# Mutational analysis of a minibinder against an adenine methyltransferase

Target adenine methyltransferase: MFSSKSDEWETPQDLFNSLNDEFHFTLDPCSTHENHKCDKYYTQEDDGLSKDWAGETVFCNPPYGRSIGKWVEKCYKESLKGSTVVMLIPSRTDTKWFHKYIYNKAEIRFLKGRLKFINRALPSWNEQGNYKLSPAPFPSMIVIFKPNIQ

Starting minibinder, 83 residues: QEEEEEEEEDEEDEESLVDEMKETVSELIKEGYTSEEIFQIFANHFLMKDMLEYFEEILERAPPEDKEVIIEIIIMAYKKLNQ

Predicted structure:
């Protein structure tokens, strides 16, 4: 259950915090040194796709584009090996990877509206120093692969 | 044969993504976002190499009124890759 007094998350950090209260993530396999969400994380140089995620509770927010299907496949396969894997990905339900790995195989939570991300091209325009936010380019969904769901 | 079918489906997914990106760029332009703002919106989510390639494809298919913004985004992506 969401702790949520609201089902509208404004930023990915707020969303992560809510999910982390529920799942208690231990691994962020697709991150950077600057922006990782977990103490244990893999960067592009580490190549999280090549790692064994056994025993982890995973938060995976992969890049959009050419590799996303490989990330979805990995997340699914690691869940068959016992990991809980939660992805934040675009709601592209017409794709091969959605139908092969997600449809009728994972729990899906579609997010209303667009997540808002800090846009560093925009100056802070208020006196409080808050960054201006801009929407994600696509709607998002949360995909949950639970262990022993076959 | 199975490998060839999967490659065709991956190409369809790629083309669908490019079309959706093109429409999103057009919507952002109509909403008043600048090329720098749109660049960052996509840069938050794509590897820069992928982004450059996708925007080059978008440019080929974009309506004339969007092309200047798209060209500016391509230039920013190219500069970022060469840092």
């Amino acid at each position: 259950m969401f702790s949520s007094k609201s089902d509208e998350w404004e930023t990915p950090q707020d969303l992560f915090n809510s999910l982390n209260d529920e799942f208690h993530f231990t691994l962020d396999p697709c991150s950077t040194h600057e922006n990782h969400k977990c103490d244990k994380y893999y960067t592009q140089e580490d190549d999280g796709l090549s790692k064994d995620w056994a025993g982890e509770t995973v938060f995976c927010n992969p890049p959009y584009g050419r590799s996303i299907g490989k990330w979805v496949e990995k997340c699914y396969k690691e869940s068959l090996k016992g990991s809980t894997v939660v992805m934040l990905i675009p709601s592209r339900t017409d794709t091969k990877w959605f139908h092969k790995y997600i449809y009728n195989k994972a729990e899906i939570r579609f997010l209303k509206g667009r997540l808002k991300f800090i846009n560093r091209a925009l100056p802070s325009w208020n006196e409080q120093g808050n960054y201006k936010l801009s929407p994600a380019p696509f709607p998002s969904m949360i995909v949950i692969f639970k262990p022993n769901i076959q | 044969q199975e490998e060839e079918e999967e490659e065709e489906e991956d190409e369809e997914d790629e083309e669908s993504l490019v079309d959706e990106m093109k429409e999103t760029v057009s919507e952002l332009i109509k909403e008043g976002y600048t090329s720098e703002e749109i660049f960052q919106i996509f840069a938050n989510h794509f590897l820069m190499k992928d982004m450059l390639e996708y925007f080059e494809e978008i440019l080929e298919r974009a309506p004339p009124e969007d092309k200047e913004v798209i060209i500016e985004i391509i230039i920013m992506a190219y500069k970022k890759l060469n840092q």

The site consists mostly of target loops. Target Y64, F117, P137 and F138 offer aromatic and nonpolar surface, while R66, R92 and K96 bring positive charge. In the starting design, binder helix 1 runs past target K96 and R92 to F138. Helix 2 meets target N119, L122, P137 and Y64, and the following loop and helix 3 lie against target P63 to R66.

All structures and binding outcomes here come from computation, and none from experiment. Each mutant is made from, and compared with, the working design, meaning the best design up to that point.

(1) E20M+L28F is predicted to be helpful and becomes the working design. Both positions lie in helix 1. M20 keeps the glutamate's contact with target F138 and adds one with R92, while F28 reaches target P135 and P137, where leucine had no stable partner. The added nonpolar packing probably outweighs the loss of binder E6's salt bridge to target K100 and binder T24's hydrogen bond to the target P137 backbone. Neither mutation can be credited alone.

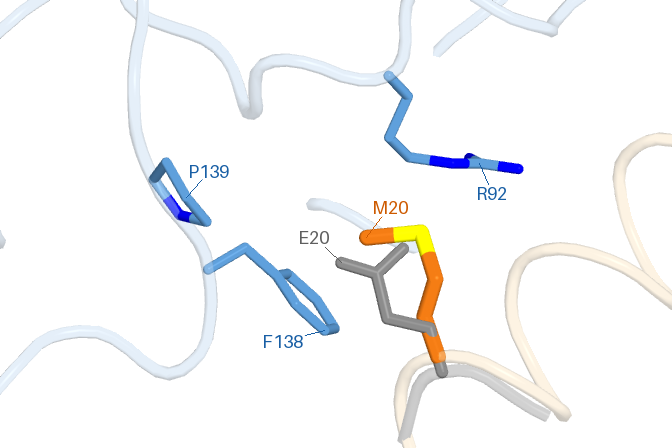
E20M beside target R92, F138 and P139, with the old side chain gray, the new one orange and target residues blue. Throughout, dashed lines are the polar contacts of just the one model drawn; only those that persist from model to model count as bonds in the text.

(2) With E14D+H45K, predicted affinity decreases. In helix 1, D14 preserves the packing and salt bridge with target R66. In helix 2, K45 keeps the backbone pairing with target Y64 and gains a hydrogen bond to N61, but gives up the histidine's other hydrogen bond to Y64 and its contact with F117. Loss of the ring is the likelier cause, although the mutations are not tested separately.

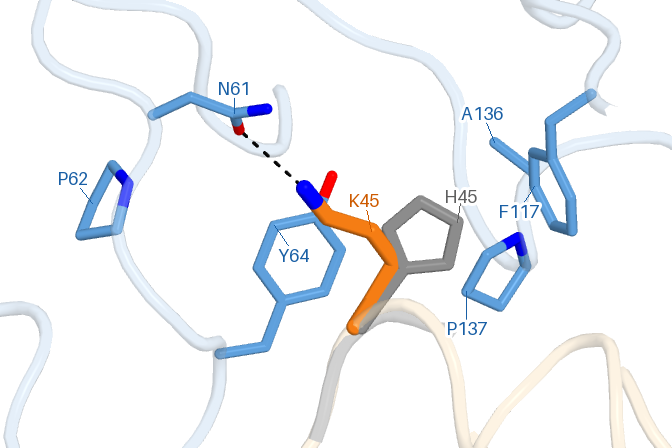
H45K among target N61, Y64, F117 and P137.

(3) E36K is predicted to be harmless, but offers no clear gain and is not kept. The helix 2 glutamate has no lasting contact, whereas lysine rests against target L122. Binder E9 also gains a salt bridge to target K96. These additions appear to count for little.

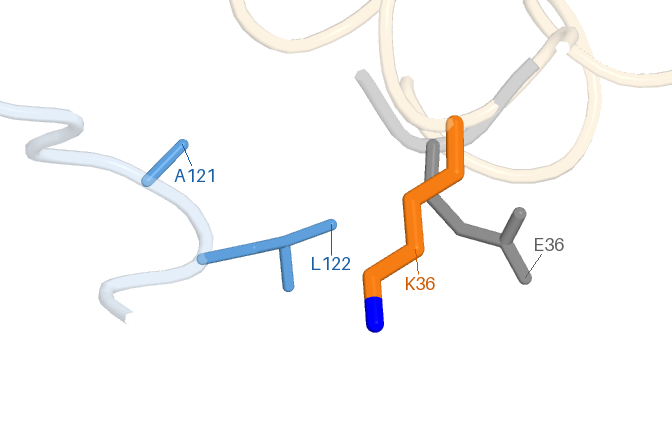
E36K near target A121 and L122.

(4) For H45E+Y54R, predicted affinity is much lower. E45 retains the backbone pairing with target Y64, but loses the side-chain hydrogen bond and the packing against Y64 and F117. In helix 3, Y54 lies against target G65 and R66 and bonds to the R66 backbone; arginine instead puts a positive charge beside R66. Lost ring contacts and charge repulsion may both contribute.

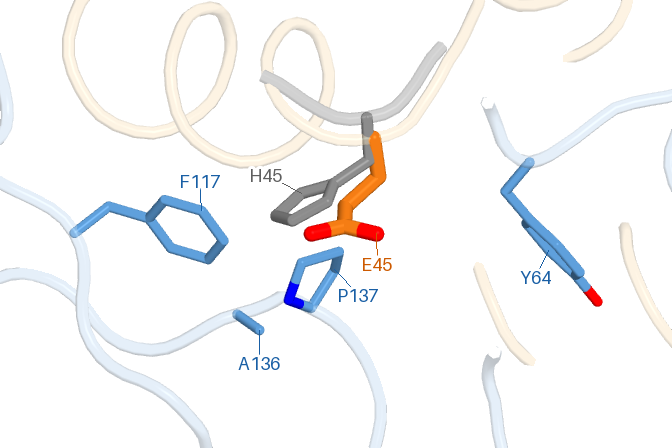
H45E with target Y64, F117, A136 and P137.

(5) E53M leaves predicted affinity about the same and is not adopted. This helix 3 position trades a salt bridge with target R66 for packing against it, while binder D50 loses its own salt bridge to that arginine and binder Y54 stops packing on it. The charge at position 53 therefore seems dispensable, perhaps because methionine can lie along the arginine's aliphatic portion.

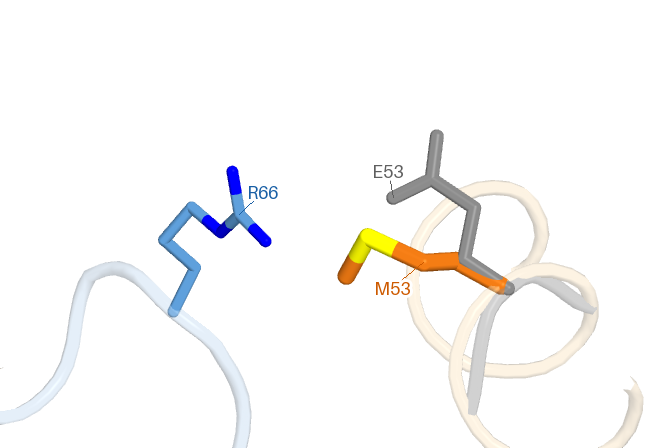
E53M next to target R66.

(6) The E14R+F46T mutant is far less likely to bind, by the model. R14 replaces a salt bridge to target R66 with a close approach of like charges. In the binder loop, F46 fits against target Y64, G65 and F138, whereas the small threonine only grazes Y64. Nearby, binder H45 loses a hydrogen bond to target Y64, and binder L47 leaves target P63. Repulsion, lost aromatic packing or both could explain the drop.

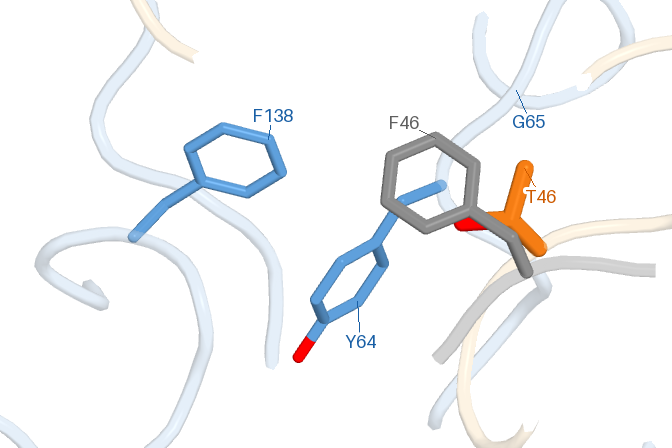
F46T with target Y64, G65 and F138.

(7) L17I alone is predicted to be harmful. Leucine at this helix 1 position touches target R92 and F138, but isoleucine reaches only R92. The side chains are equal in size and similarly nonpolar, so shape is the likely issue: branching closer to the backbone seems to leave F138 out of reach.

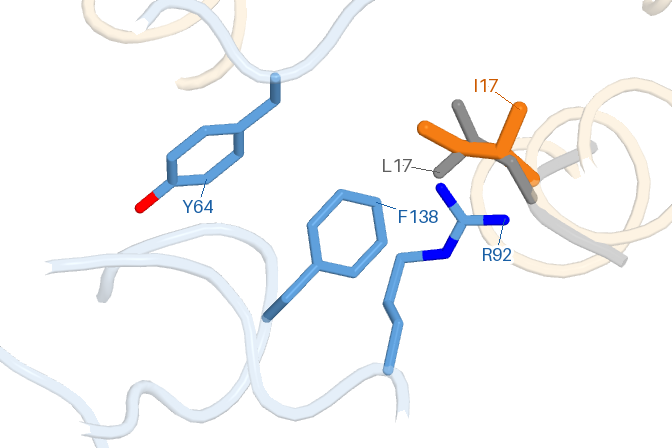
L17I beside target Y64, R92 and F138.

(8) Predicted affinity decreases with L17W+Q40I. W17 keeps target R92 and F138 and extends to Y64, G65 and P90. In helix 2, I40 adds target L122 to the existing N119 contact. Although binder D13 stops packing against target K96, the interface mostly gains contacts, so they do not readily explain the result. Tryptophan may be too bulky here, but its effect is not isolated.

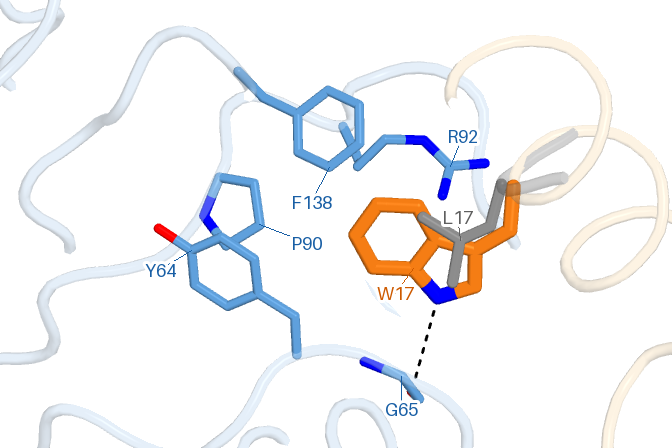
L17W among target Y64, G65, P90, R92 and F138.

(9) D13E+F42Q is predicted to be very harmful. In helix 1, E13 reproduces the aspartate's contacts with target R92, T95 and K96. In helix 2, Q42 makes only slight contact with target P137, against which phenylalanine sits closely. Binder M20, M21 and I41 also lose packing with target R92, F138 and P137, respectively. This pattern suggests that F42 supports a wider nonpolar cluster that a polar amide cannot maintain.

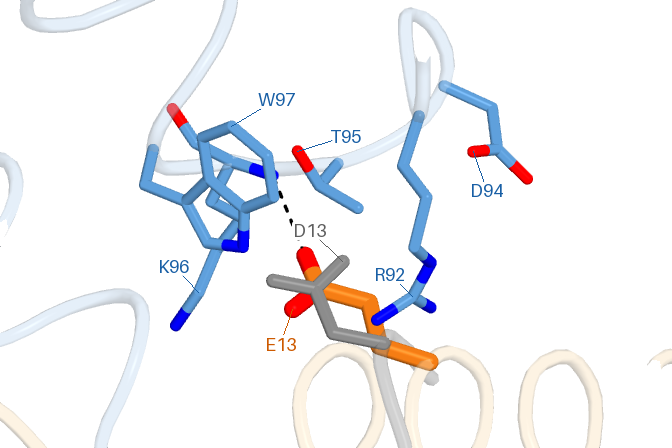
D13E with target R92, D94, T95, K96 and W97.

(10) E6A+F46Q gives much lower predicted affinity. Early in helix 1, E6 only brushes target K100, so alanine removes little. Q46 still touches target Y64 and bonds to its backbone, but loses G65 and F138. Binder H45 also loses a hydrogen bond to target Y64, and binder D50 and Y54 no longer pack against target R66. Together with mutant 6, this points to a need for a large nonpolar side chain at position 46.

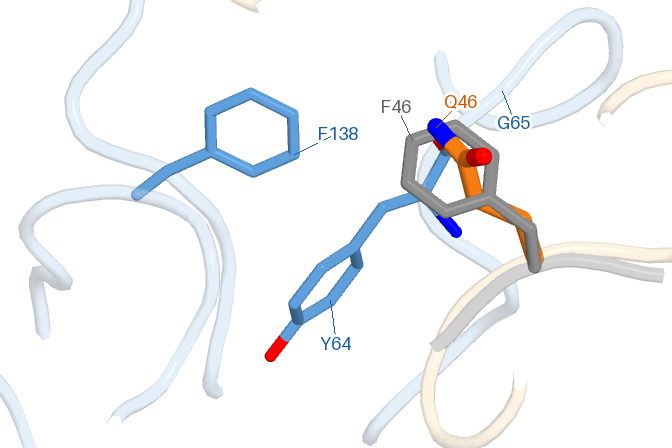
F46Q beside target Y64, G65 and F138.

(11) With E9W+T24F, predicted affinity is essentially unchanged, and the working design stands. In helix 1, W9 loses the glutamate's contact with target K96, while F24 meets target F138 and P139 in place of P137. Binder F42 gains target F138, but binder F28 and L47 lose target P135 and P63, respectively. The gains and losses may simply cancel.

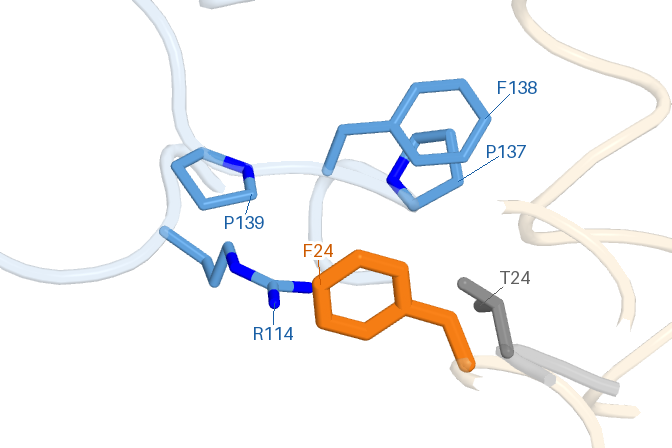
T24F near target R114, P137, F138 and P139.

(12) L17H makes the design far less likely to bind, by the model. Histidine still touches target F138, but hydrogen-bonds to R92 instead of packing against it. Binder D13 loses its backbone hydrogen bond to target R92, and binder H45 loses a hydrogen bond to target Y64. A polar ring appears to fit this spot poorly, and a new salt bridge from binder E57 to target R66 does not compensate.

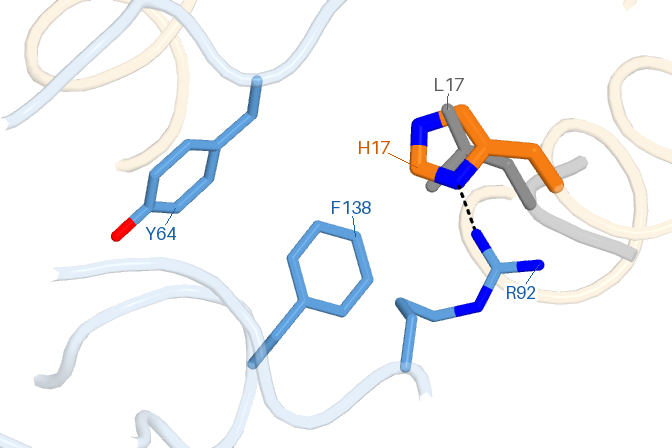
L17H with target Y64, R92 and F138.

(13) Predicted affinity increases with Q40N, which joins E20M+L28F in the working design. The shorter amide keeps its contact with target N119, adds packing against L122 and hydrogen-bonds to the L122 backbone. Along helix 2, binder E36 now touches target L122, binder F39 touches target A121, and binder N44 gains a backbone hydrogen bond to target R120. Removing a methylene group probably lets this target loop settle closer to the helix.

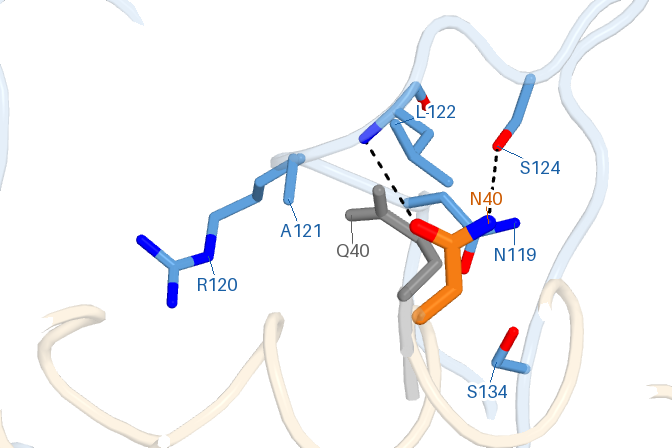
Q40N against target N119, R120, A121 and L122.

(14) N44Q+L47Y is predicted to be harmful. Binder N44 packs against target F117 and hydrogen-bonds with N119 and R120, whereas glutamine only skims that segment. In the binder loop, Y47 keeps target P63 and adds target Q44. Binder F39 and N40 also lose packing along target N119 to L122, suggesting that the longer amide disturbs the fit gained in mutant 13.

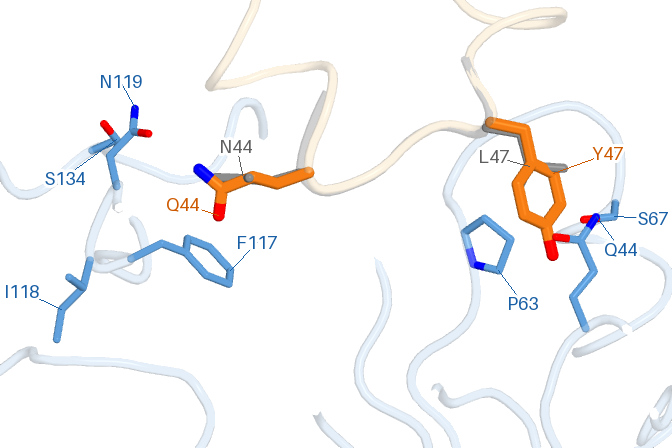
N44Q+L47Y with target Q44, P63, F117, I118 and N119.

(15) For N44Q+E53D, predicted affinity is lower. D53 preserves the salt bridge to target R66. Binder Q44 bonds to the target I118 backbone but gives up the asparagine's interactions with F117, N119 and R120, and binder F39 and N40 again lose packing. N44Q is never tested alone, but the recurring pattern makes it the likelier cause.

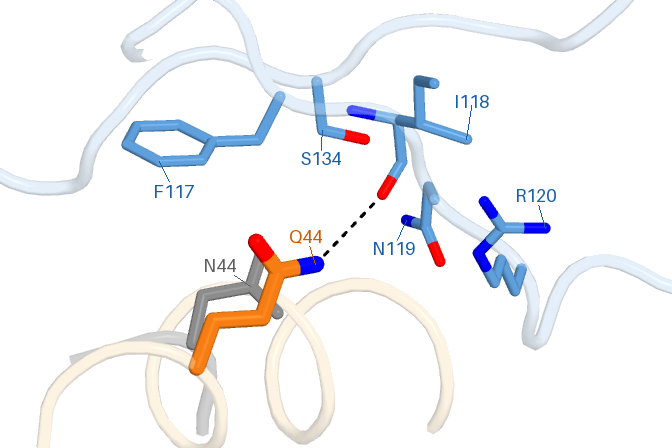
N44Q beside target F117, I118, N119 and R120.

(16) E2I+Y54H is predicted to be harmless, with no gain to carry forward. Position 2, at the start of helix 1, has no stable contact in either form. H54 largely withdraws from target G65 and R66, while binder D13 and L17 pick up target W97 and G65, respectively. The tyrosine's contacts thus seem replaceable, so the penalty in mutant 4 more plausibly reflects H45E or the added positive charge.

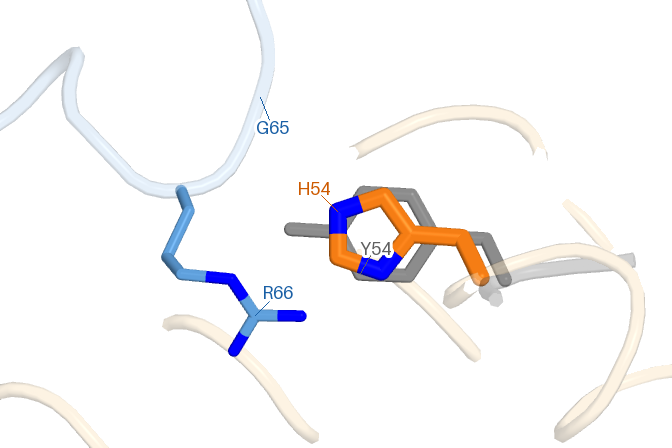
Y54H near target G65 and R66.

(17) L17H, now in the design carrying N40, sharply lowers predicted affinity. As in mutant 12, histidine exchanges packing on target R92 for a hydrogen bond, and binder D13 loses its backbone bond to that arginine. Binder F28 also leaves target P135, and binder N44 loses its backbone bond to target R120. Agreement across both backgrounds supports a nonpolar residue at position 17.

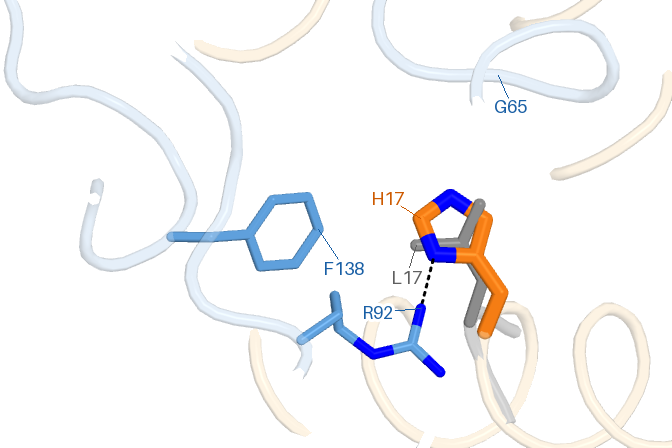
L17H with target G65, R92 and F138.

(18) E5D+E36L has little effect on predicted affinity and is not retained. Position 5 in helix 1 forms no persistent contact before or after, and L36 rests against target L122 just as glutamate does. As in mutant 3, position 36 appears tolerant of different chemistry.

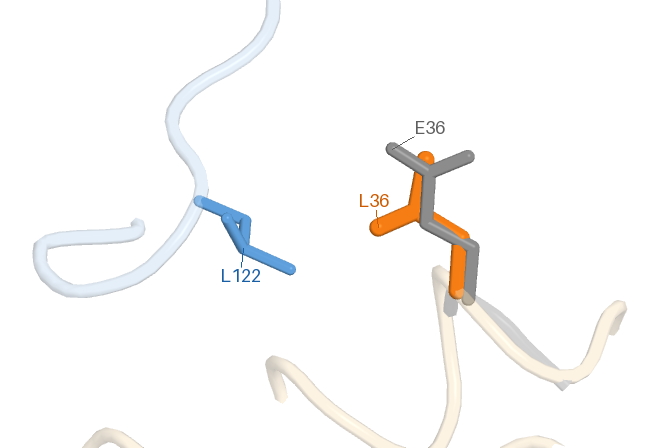
E36L next to target L122.

The best design overall is mutant 13, which carries E20M+L28F+Q40N. Its predicted affinity is much higher than that of the starting design, and its interface is modelled with confidence.

Final sequence: QEEEEEEEEDEEDEESLVDMMKETVSEFIKEGYTSEEIFNIFANHFLMKDMLEYFEEILERAPPEDKEVIIEIIIMAYKKLNQ

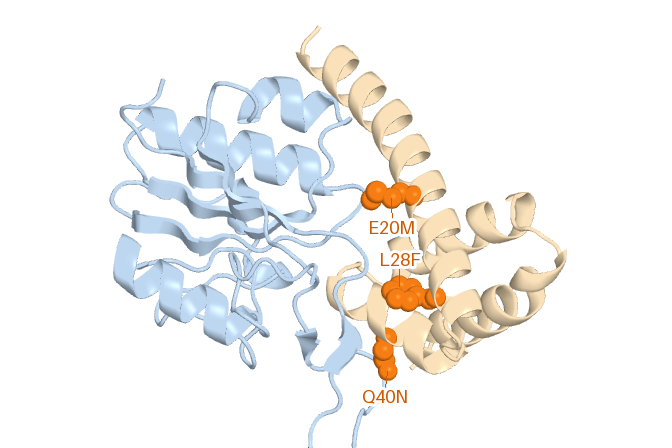
The final complex, with the target pale blue, the binder pale orange and the side chains changed by E20M+L28F+Q40N as orange spheres.

Against this target, the predictions favor a nonpolar binder surface over target P135, P137 and F138, supplied by L17, M20, M21, F28, I41, F42 and F46. Leucine is the best residue tried at position 17, and phenylalanine the best at 42 and 46. Beside this cluster, binder H45 provides a ring that both packs and hydrogen-bonds at target Y64. Short amides at binder positions 40 and 44 suit the target loop from N119 to L122, apparently better than glutamine does. Acidic binder residues flank target R66, although the charge at position 53 can be spared.

The predictions disfavor designs with polar residues at binder positions 17, 42 or 46, lysine or glutamate at 45, or arginine facing target R66, though among these only position 17 is tested in isolation. Changes at positions 2, 5 and 36 make little predicted difference. Extra contacts alone do not ensure higher predicted affinity, which seems to depend more on side chains whose length and shape match the target's loops.